A phenylalanine, its ring set on a strand among charged and polar neighbours, marks this site on the topoisomerase C-terminal repeat-containing protein of Trichlorobacter lovleyi. The binder is a 119-residue nanobody. All structures and binding outcomes here come from computation, and none has been measured.

Target sequence: MSLKCPCCKEGQIEVREKNFFCENYVPEGGTEECNFILWRSDLEKFGRAKLTEEEAIKLIRGEQIELKGLKSKAGNKFDCRGELAEMVGLDEKKRWQVKFVFETERRVLGE

Starting nanobody: QVQLQESGGGLVQSGGSLRLSCAASRNISNFLNIGWYRQAPGNQRELVASINRRGRTKYVDSVKGRFTISRDIAENTVYLQMNSLNPEDTAVYYCKGVGDYNDILRAYWGKGTQVTVSS

Numbering runs sequentially along each chain, without an antibody scheme. In the starting model, the nanobody's CDR1 meets target Phe21, Glu23 and Tyr25, its CDR2 faces Glu14, Glu23 and Asn24, and its CDR3 spans Arg16 to Pro27. Every swap is in the nanobody, and each variant is compared with the reference, the best design up to that point.

The first variant, p.Asn33Thr with p.Arg106Trp, is about as good a predicted binder as the start, which remains the reference. In CDR1, Thr33 trades a hydrogen bond to the target's Tyr25 backbone for packing against Asn24. CDR3 position 106 only grazes target Pro27 with either side chain.

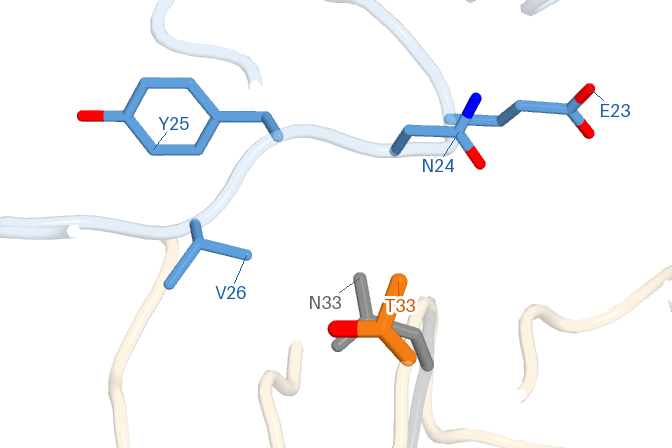
The p.Asn33Thr swap by target Glu23 to Val26, with the old side chain gray, the new one orange and target residues blue. Throughout, dashed lines are the polar contacts of just the one model drawn; only those that persist from model to model count as bonds in the text.

With p.Asp103Trp in CDR3, predicted binding is essentially unchanged, and the swap is set aside. Asp103 lies near the like charge of target Glu17, whereas tryptophan just brushes Arg16. Any relief may be offset by binder Arg53 losing its salt bridge to target Glu14.

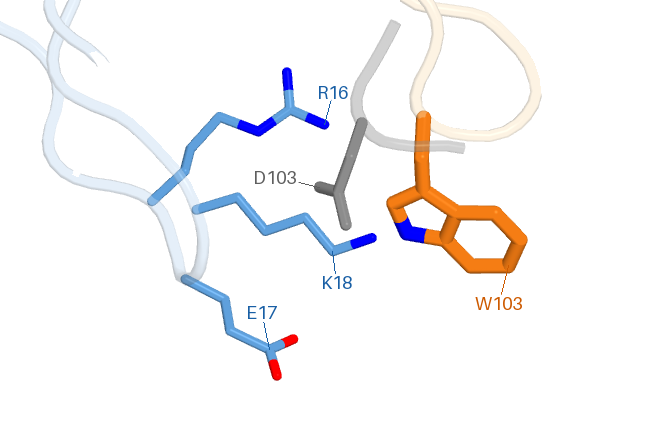
The p.Asp103Trp swap beside target Arg16, Glu17 and Lys18.

Combining p.Arg54Leu and p.Ala107Ser gives a poorer predicted binder. Arg54 in CDR2 had rested against target Gln12 and formed a salt bridge with Glu23, while Ala107 in CDR3 skimmed Pro27. The variant cannot be placed reliably, so its contacts are unknown, though leucine could not supply that charge pair.

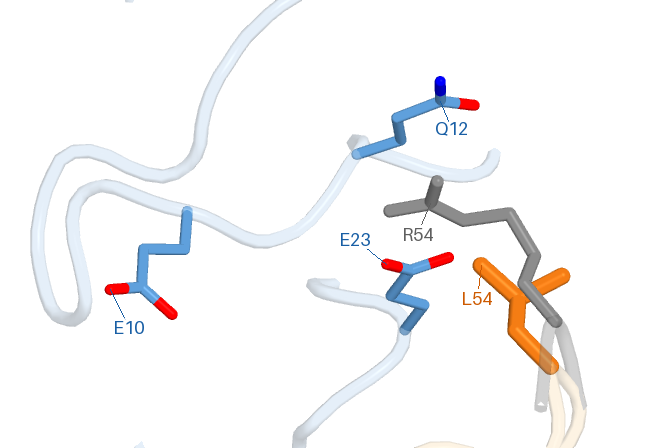
The p.Arg54Leu swap near target Glu10, Gln12 and Glu23.

On its own, p.Arg106Thr makes a better predicted binder and becomes the reference. Threonine, like arginine, hardly reaches target Pro27, so the benefit is probably indirect. Salt bridges appear from binder Asp103 to target Arg16 and from binder Arg56 to target Glu10, while Arg53's bridge to Glu14 drops out.

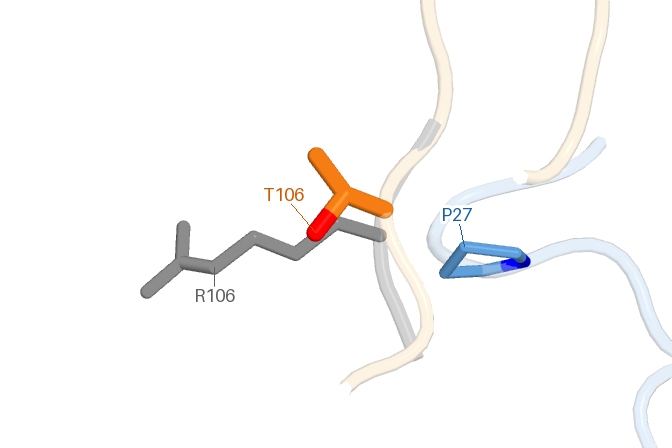
The p.Arg106Thr swap next to target Pro27.

The pair p.Ile34Met and p.Leu105Pro yields a better predicted binder, and both are kept. CDR1 position 34 has no lasting target contact either way. Pro105 retains leucine's packing on target Phe21 and Tyr25 and adds Ile37. Its ring may also stiffen CDR3, where Asp103 gains a backbone hydrogen bond to target Asn19, though it again sits near Glu17.

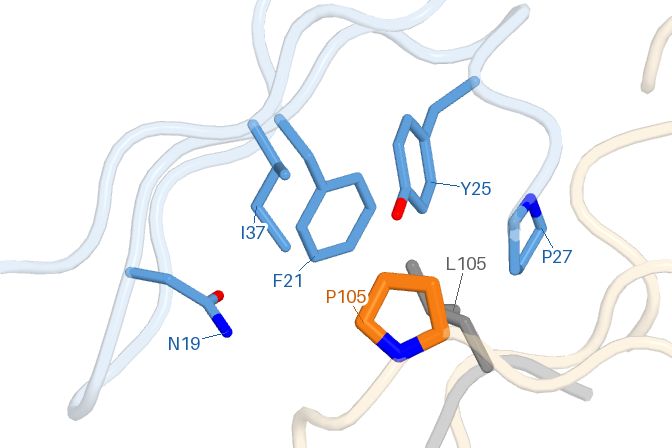
The p.Leu105Pro swap among target Phe21, Tyr25 and Ile37.

A better predicted binder also results from p.Arg56Thr with p.Ala107Gly, and this becomes the reference. Arg56 in CDR2 no longer holds a steady contact by this stage, and threonine makes none. Position 107 still skims target Pro27, and binder Lys96 loses its salt bridge to target Glu33. These contacts leave the gain unexplained.

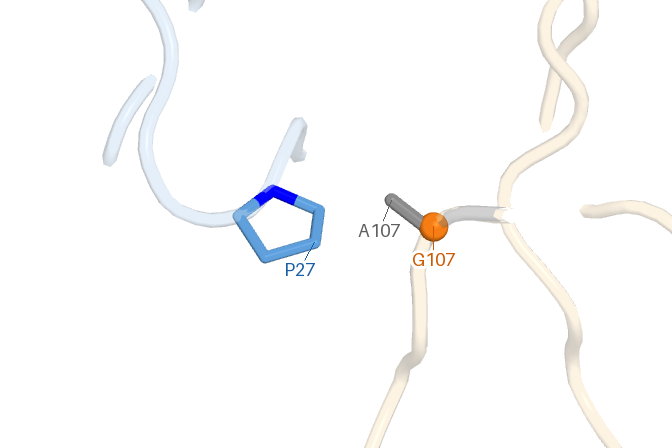
The p.Ala107Gly swap by target Pro27.

The single CDR2 swap p.Arg53Met produces a poorer predicted binder. Methionine removes a like-charge approach to target Arg16 but finds no contact of its own. Arginine's intermittent salt bridge with target Glu14 may be worth more than the repulsion costs.

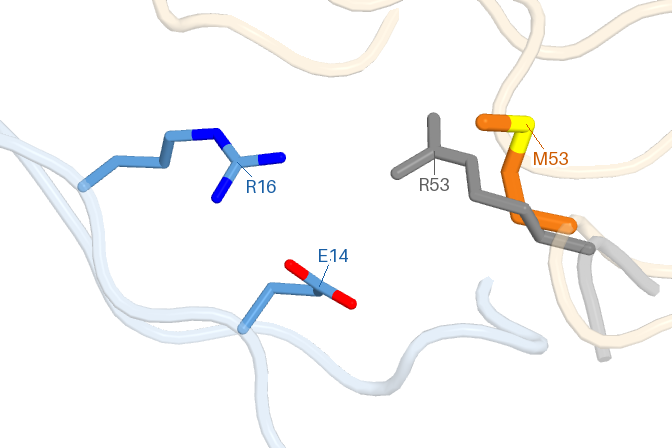
The p.Arg53Met swap near target Glu14 and Arg16.

With p.Asp100Val and p.Asn102Asp in CDR3, the nanobody is a better predicted binder, and both swaps carry forward. Position 100 gives up a salt bridge with target Arg16 to pack on Phe21, while the previously idle position 102 pairs with Lys18. Binder Leu32 also settles against target Glu14 and Glu23. The arrangement plausibly matches a nonpolar group to the ring and an acid to the basic loop, though neither swap is tested alone.

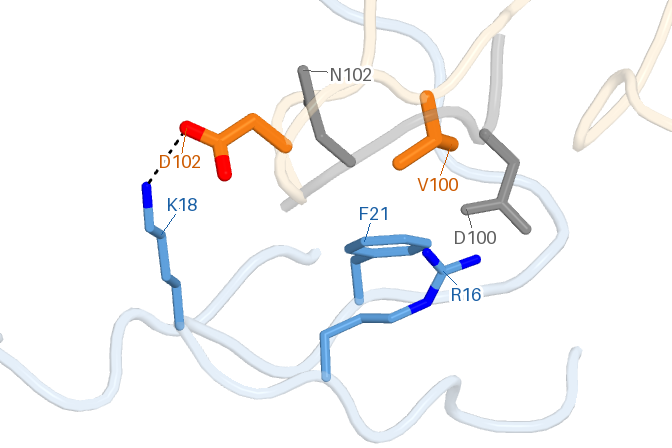
The p.Asp100Val and p.Asn102Asp swaps with target Arg16, Lys18 and Phe21.

Next come p.Asn30Gly in CDR1 and p.Gly99Trp in CDR3, a better predicted binder that takes over as the reference. Neither position touches the target consistently, before or after. A change in loop shape is possible, but the contacts offer no explanation.

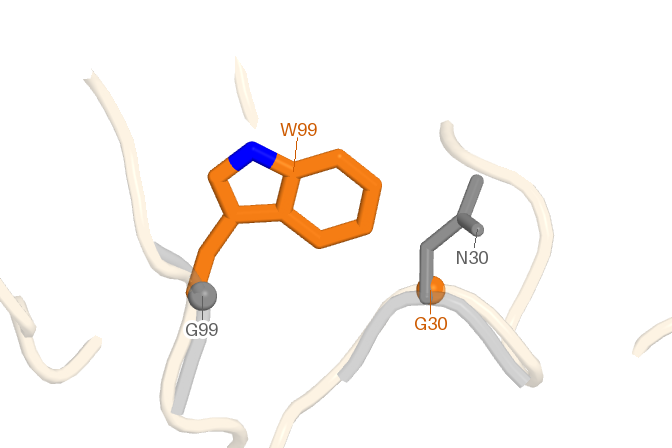
The p.Asn30Gly and p.Gly99Trp swaps, with no target residue close enough to draw.

Pairing p.Leu32Arg with p.Asp103Thr makes a far poorer predicted binder. Arg32 forms a salt bridge with target Glu14, but abandons Phe21 and Glu23 and approaches the like charge of Arg16. Asp103, unlike in the starting design, now has a salt bridge to target Arg16 and hydrogen bonds to the Glu17 and Lys18 backbone, all of which threonine loses. Binder Asp102 and Arg53 lose their salt bridges too.

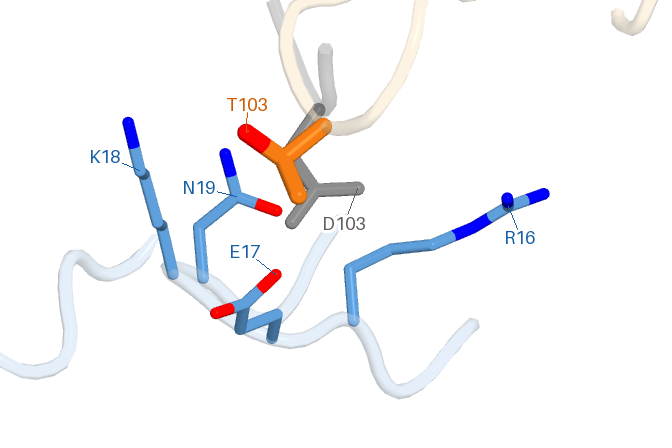
The p.Asp103Thr swap along target Arg16 to Asn19.

The CDR3 swaps p.Val98Leu and p.Ile104Tyr together give a much poorer predicted binder. Valine rests on target Val26 and Pro27, while leucine leaves Val26 for Glu23 and Tyr25. Tyr104 packs on target Trp39, which isoleucine only brushed. Hydrogen bonds from binder Asn33 and Asn52 change partners and framework Tyr37 loses its bond to target Glu33, suggesting that the added bulk displaces the interface.

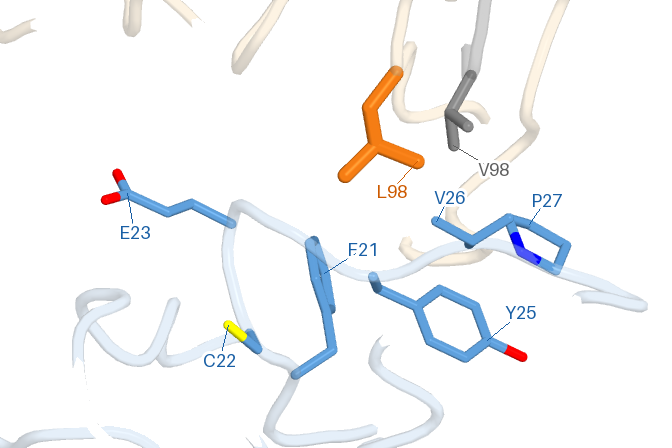
The p.Val98Leu swap near target Glu23, Tyr25, Val26 and Pro27.

After p.Lys58His in CDR2, the nanobody is neither a better nor a poorer predicted binder, so lysine stays. Its hydrogen bond to the target's Glu32 backbone fades to a light touch with histidine. New packing by binder Leu47 and Val60 around target Glu32 may compensate.

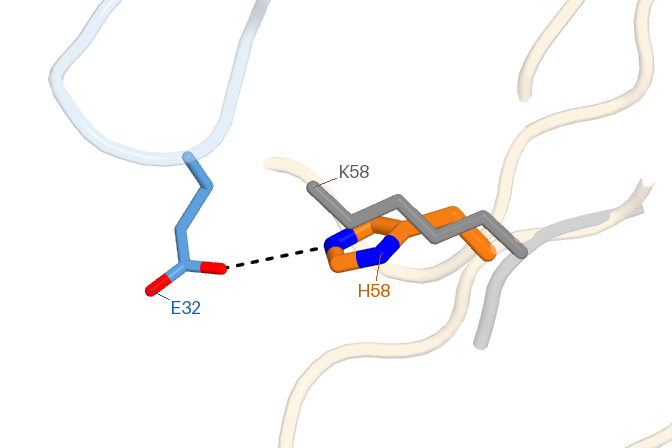
The p.Lys58His swap beside target Glu32.

A far poorer predicted binder comes from p.Val98Trp with p.Val100Asp. Trp98 hydrogen-bonds to the target's Tyr25 backbone but leaves Val26. Asp100 regains the salt bridge to target Arg16 at the expense of Phe21, and binder Leu32 slips off target Glu14 and Glu23. The new polar contacts apparently cannot replace the fit of the valines.

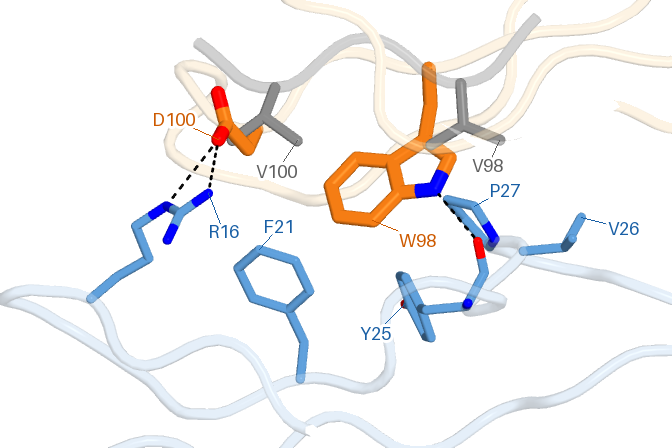
The p.Val98Trp and p.Val100Asp swaps with target Arg16, Phe21 and Tyr25 to Pro27.

The variant carrying p.Arg54Gln and p.Asp102Pro is a poorer predicted binder. Neutral Gln54 scarcely reaches target Glu23, and Pro102 cannot pair with Lys18. Binder Asp103 also loses its bonds to target Arg16 and the Lys18 backbone. Charge pairing weakens in CDR2 and CDR3 at once, so either could be responsible.

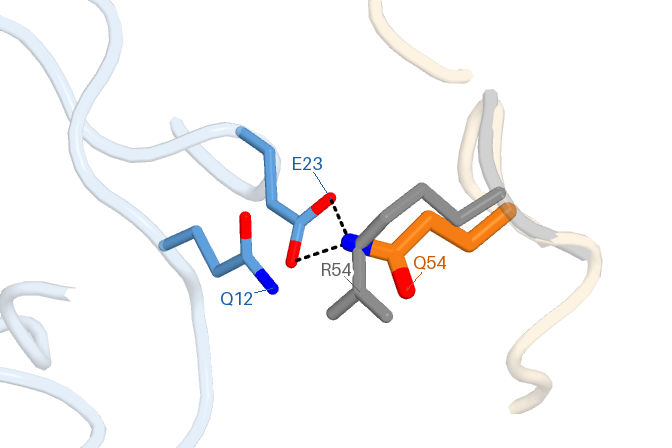
The p.Arg54Gln swap near target Gln12 and Glu23.

Introducing p.Arg54Trp and p.Val100Ala leaves a much poorer predicted binder. Trp54 hydrogen-bonds to target Glu23, without arginine's salt bridge or its packing on Gln12. The smaller Ala100 loses target Phe21 and makes a backbone hydrogen bond to Arg16. Binder Asp102 and Asp103 both lose their salt bridges, perhaps because CDR3 shifts.

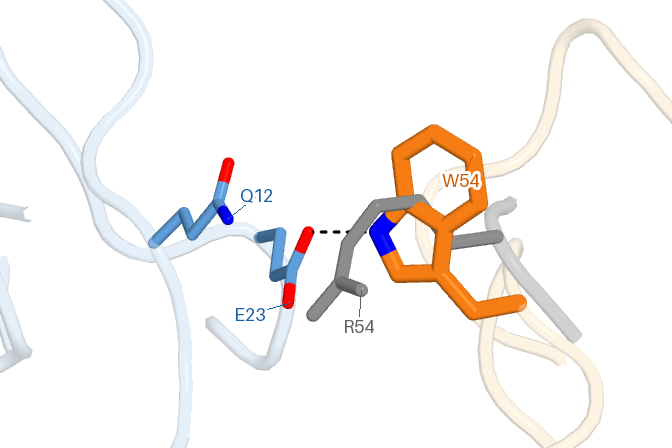
The p.Arg54Trp swap near target Gln12 and Glu23.

With p.Val98Met and p.Asp103His, the result is a far poorer predicted binder. Met98 keeps target Val26 and Pro27 and adds Tyr25, although binder Lys96 comes off Val26. His103 bonds to target Glu17 but releases Arg16 and Lys18. That loss looks the likelier cause, though the longer methionine may contribute.

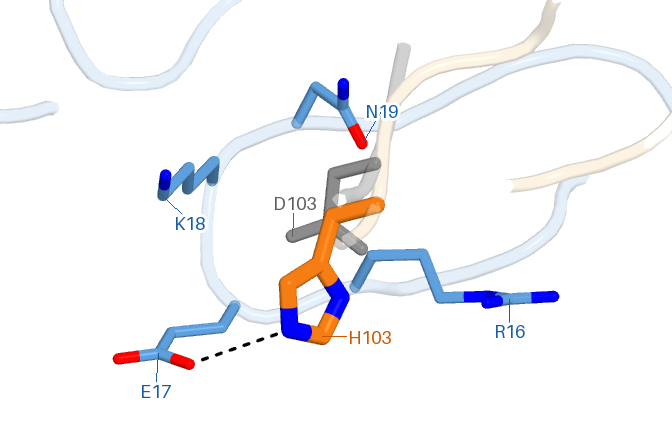
The p.Asp103His swap along target Arg16 to Asn19.

Together, p.Leu32Ile and p.Asn52Gly make a much poorer predicted binder. Isoleucine, branched closer to the backbone, keeps target Phe21 but misses Glu14 and Glu23. Glycine in CDR2 has no side chain to replace Asn52's hydrogen bond to target Asn24 or its packing on Glu23. Binder Arg54 stops packing on Glu23 as well, so the fit around that residue seems to loosen.

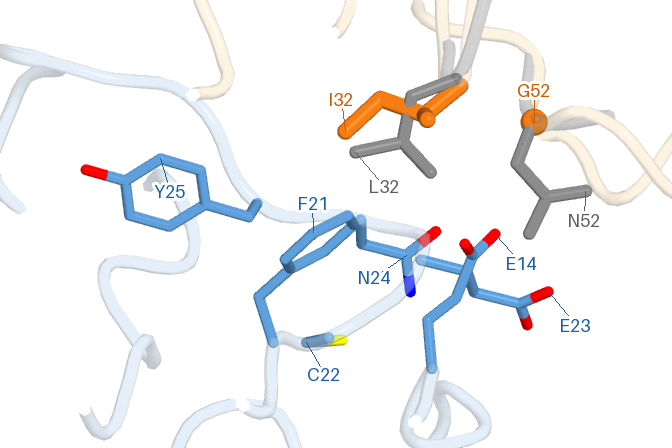
The p.Leu32Ile and p.Asn52Gly swaps around target Glu14 and Phe21 to Tyr25.

The combination of p.Thr106Glu and p.Gly107Ala is a comparable predicted binder, and the reference stands. Glu106 only skims target Pro27, as threonine did, while alanine's methyl group packs against it with no evident benefit.

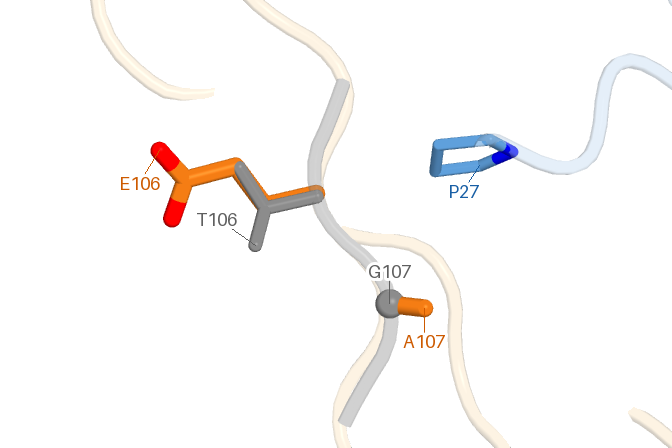
The p.Thr106Glu and p.Gly107Ala swaps beside target Pro27.

Swapping in p.Asp102Pro and p.Asp103Lys gives a far poorer predicted binder. Pro102 forfeits the salt bridge to target Lys18, and Lys103 brings a positive charge near that same residue, keeping only the backbone bond to Asn19. Binder Pro105 also leaves target Ile37. Turning an acidic loop tip basic probably works against this positive patch.

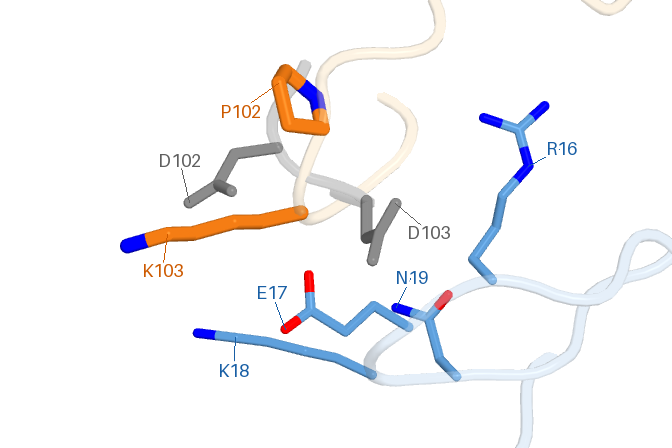
The p.Asp102Pro and p.Asp103Lys swaps along target Arg16 to Asn19.

The best design overall is the ninth variant, carrying p.Asn30Gly, p.Ile34Met, p.Arg56Thr, p.Gly99Trp, p.Asp100Val, p.Asn102Asp, p.Leu105Pro, p.Arg106Thr and p.Ala107Gly. It is a far better predicted binder than the start, and its interface is modelled with confidence.

Final nanobody: QVQLQESGGGLVQSGGSLRLSCAASRNISGFLNMGWYRQAPGNQRELVASINRRGTTKYVDSVKGRFTISRDIAENTVYLQMNSLNPEDTAVYYCKGVWVYDDIPTGYWGKGTQVTVSS

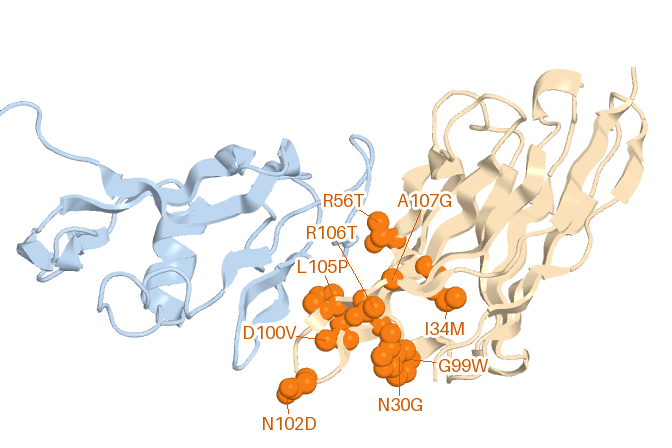
The final complex, with the target pale blue, the binder pale orange and side chains that differ from the start as orange spheres.

The predictions favor compact nonpolar side chains over the target's Phe21, Tyr25, Val26, Pro27 and Ile37, supplied by binder Leu32, Val98, Val100 and Pro105. They favor acids at binder 102 and 103 facing target Lys18 and Arg16, although Asp103 appears important only once it engages that loop. Across the site, they favor binder Arg53 and Arg54 opposite target Glu14 and Glu23, with Asn33 and Asn52 hydrogen-bonding along target Glu23 to Tyr25 and Tyr37 reaching Glu33.

The changes to avoid, on these predictions, are larger side chains at binder 98, positive charge at 32 or 103, and removal of the CDR2 arginines at 53 and 54 or the CDR3 acids. Of these, only Arg53 is tested alone with a poorer result, so the rest are inferences from paired swaps. Binder positions 58, 106 and 107 appear to leave more room for change.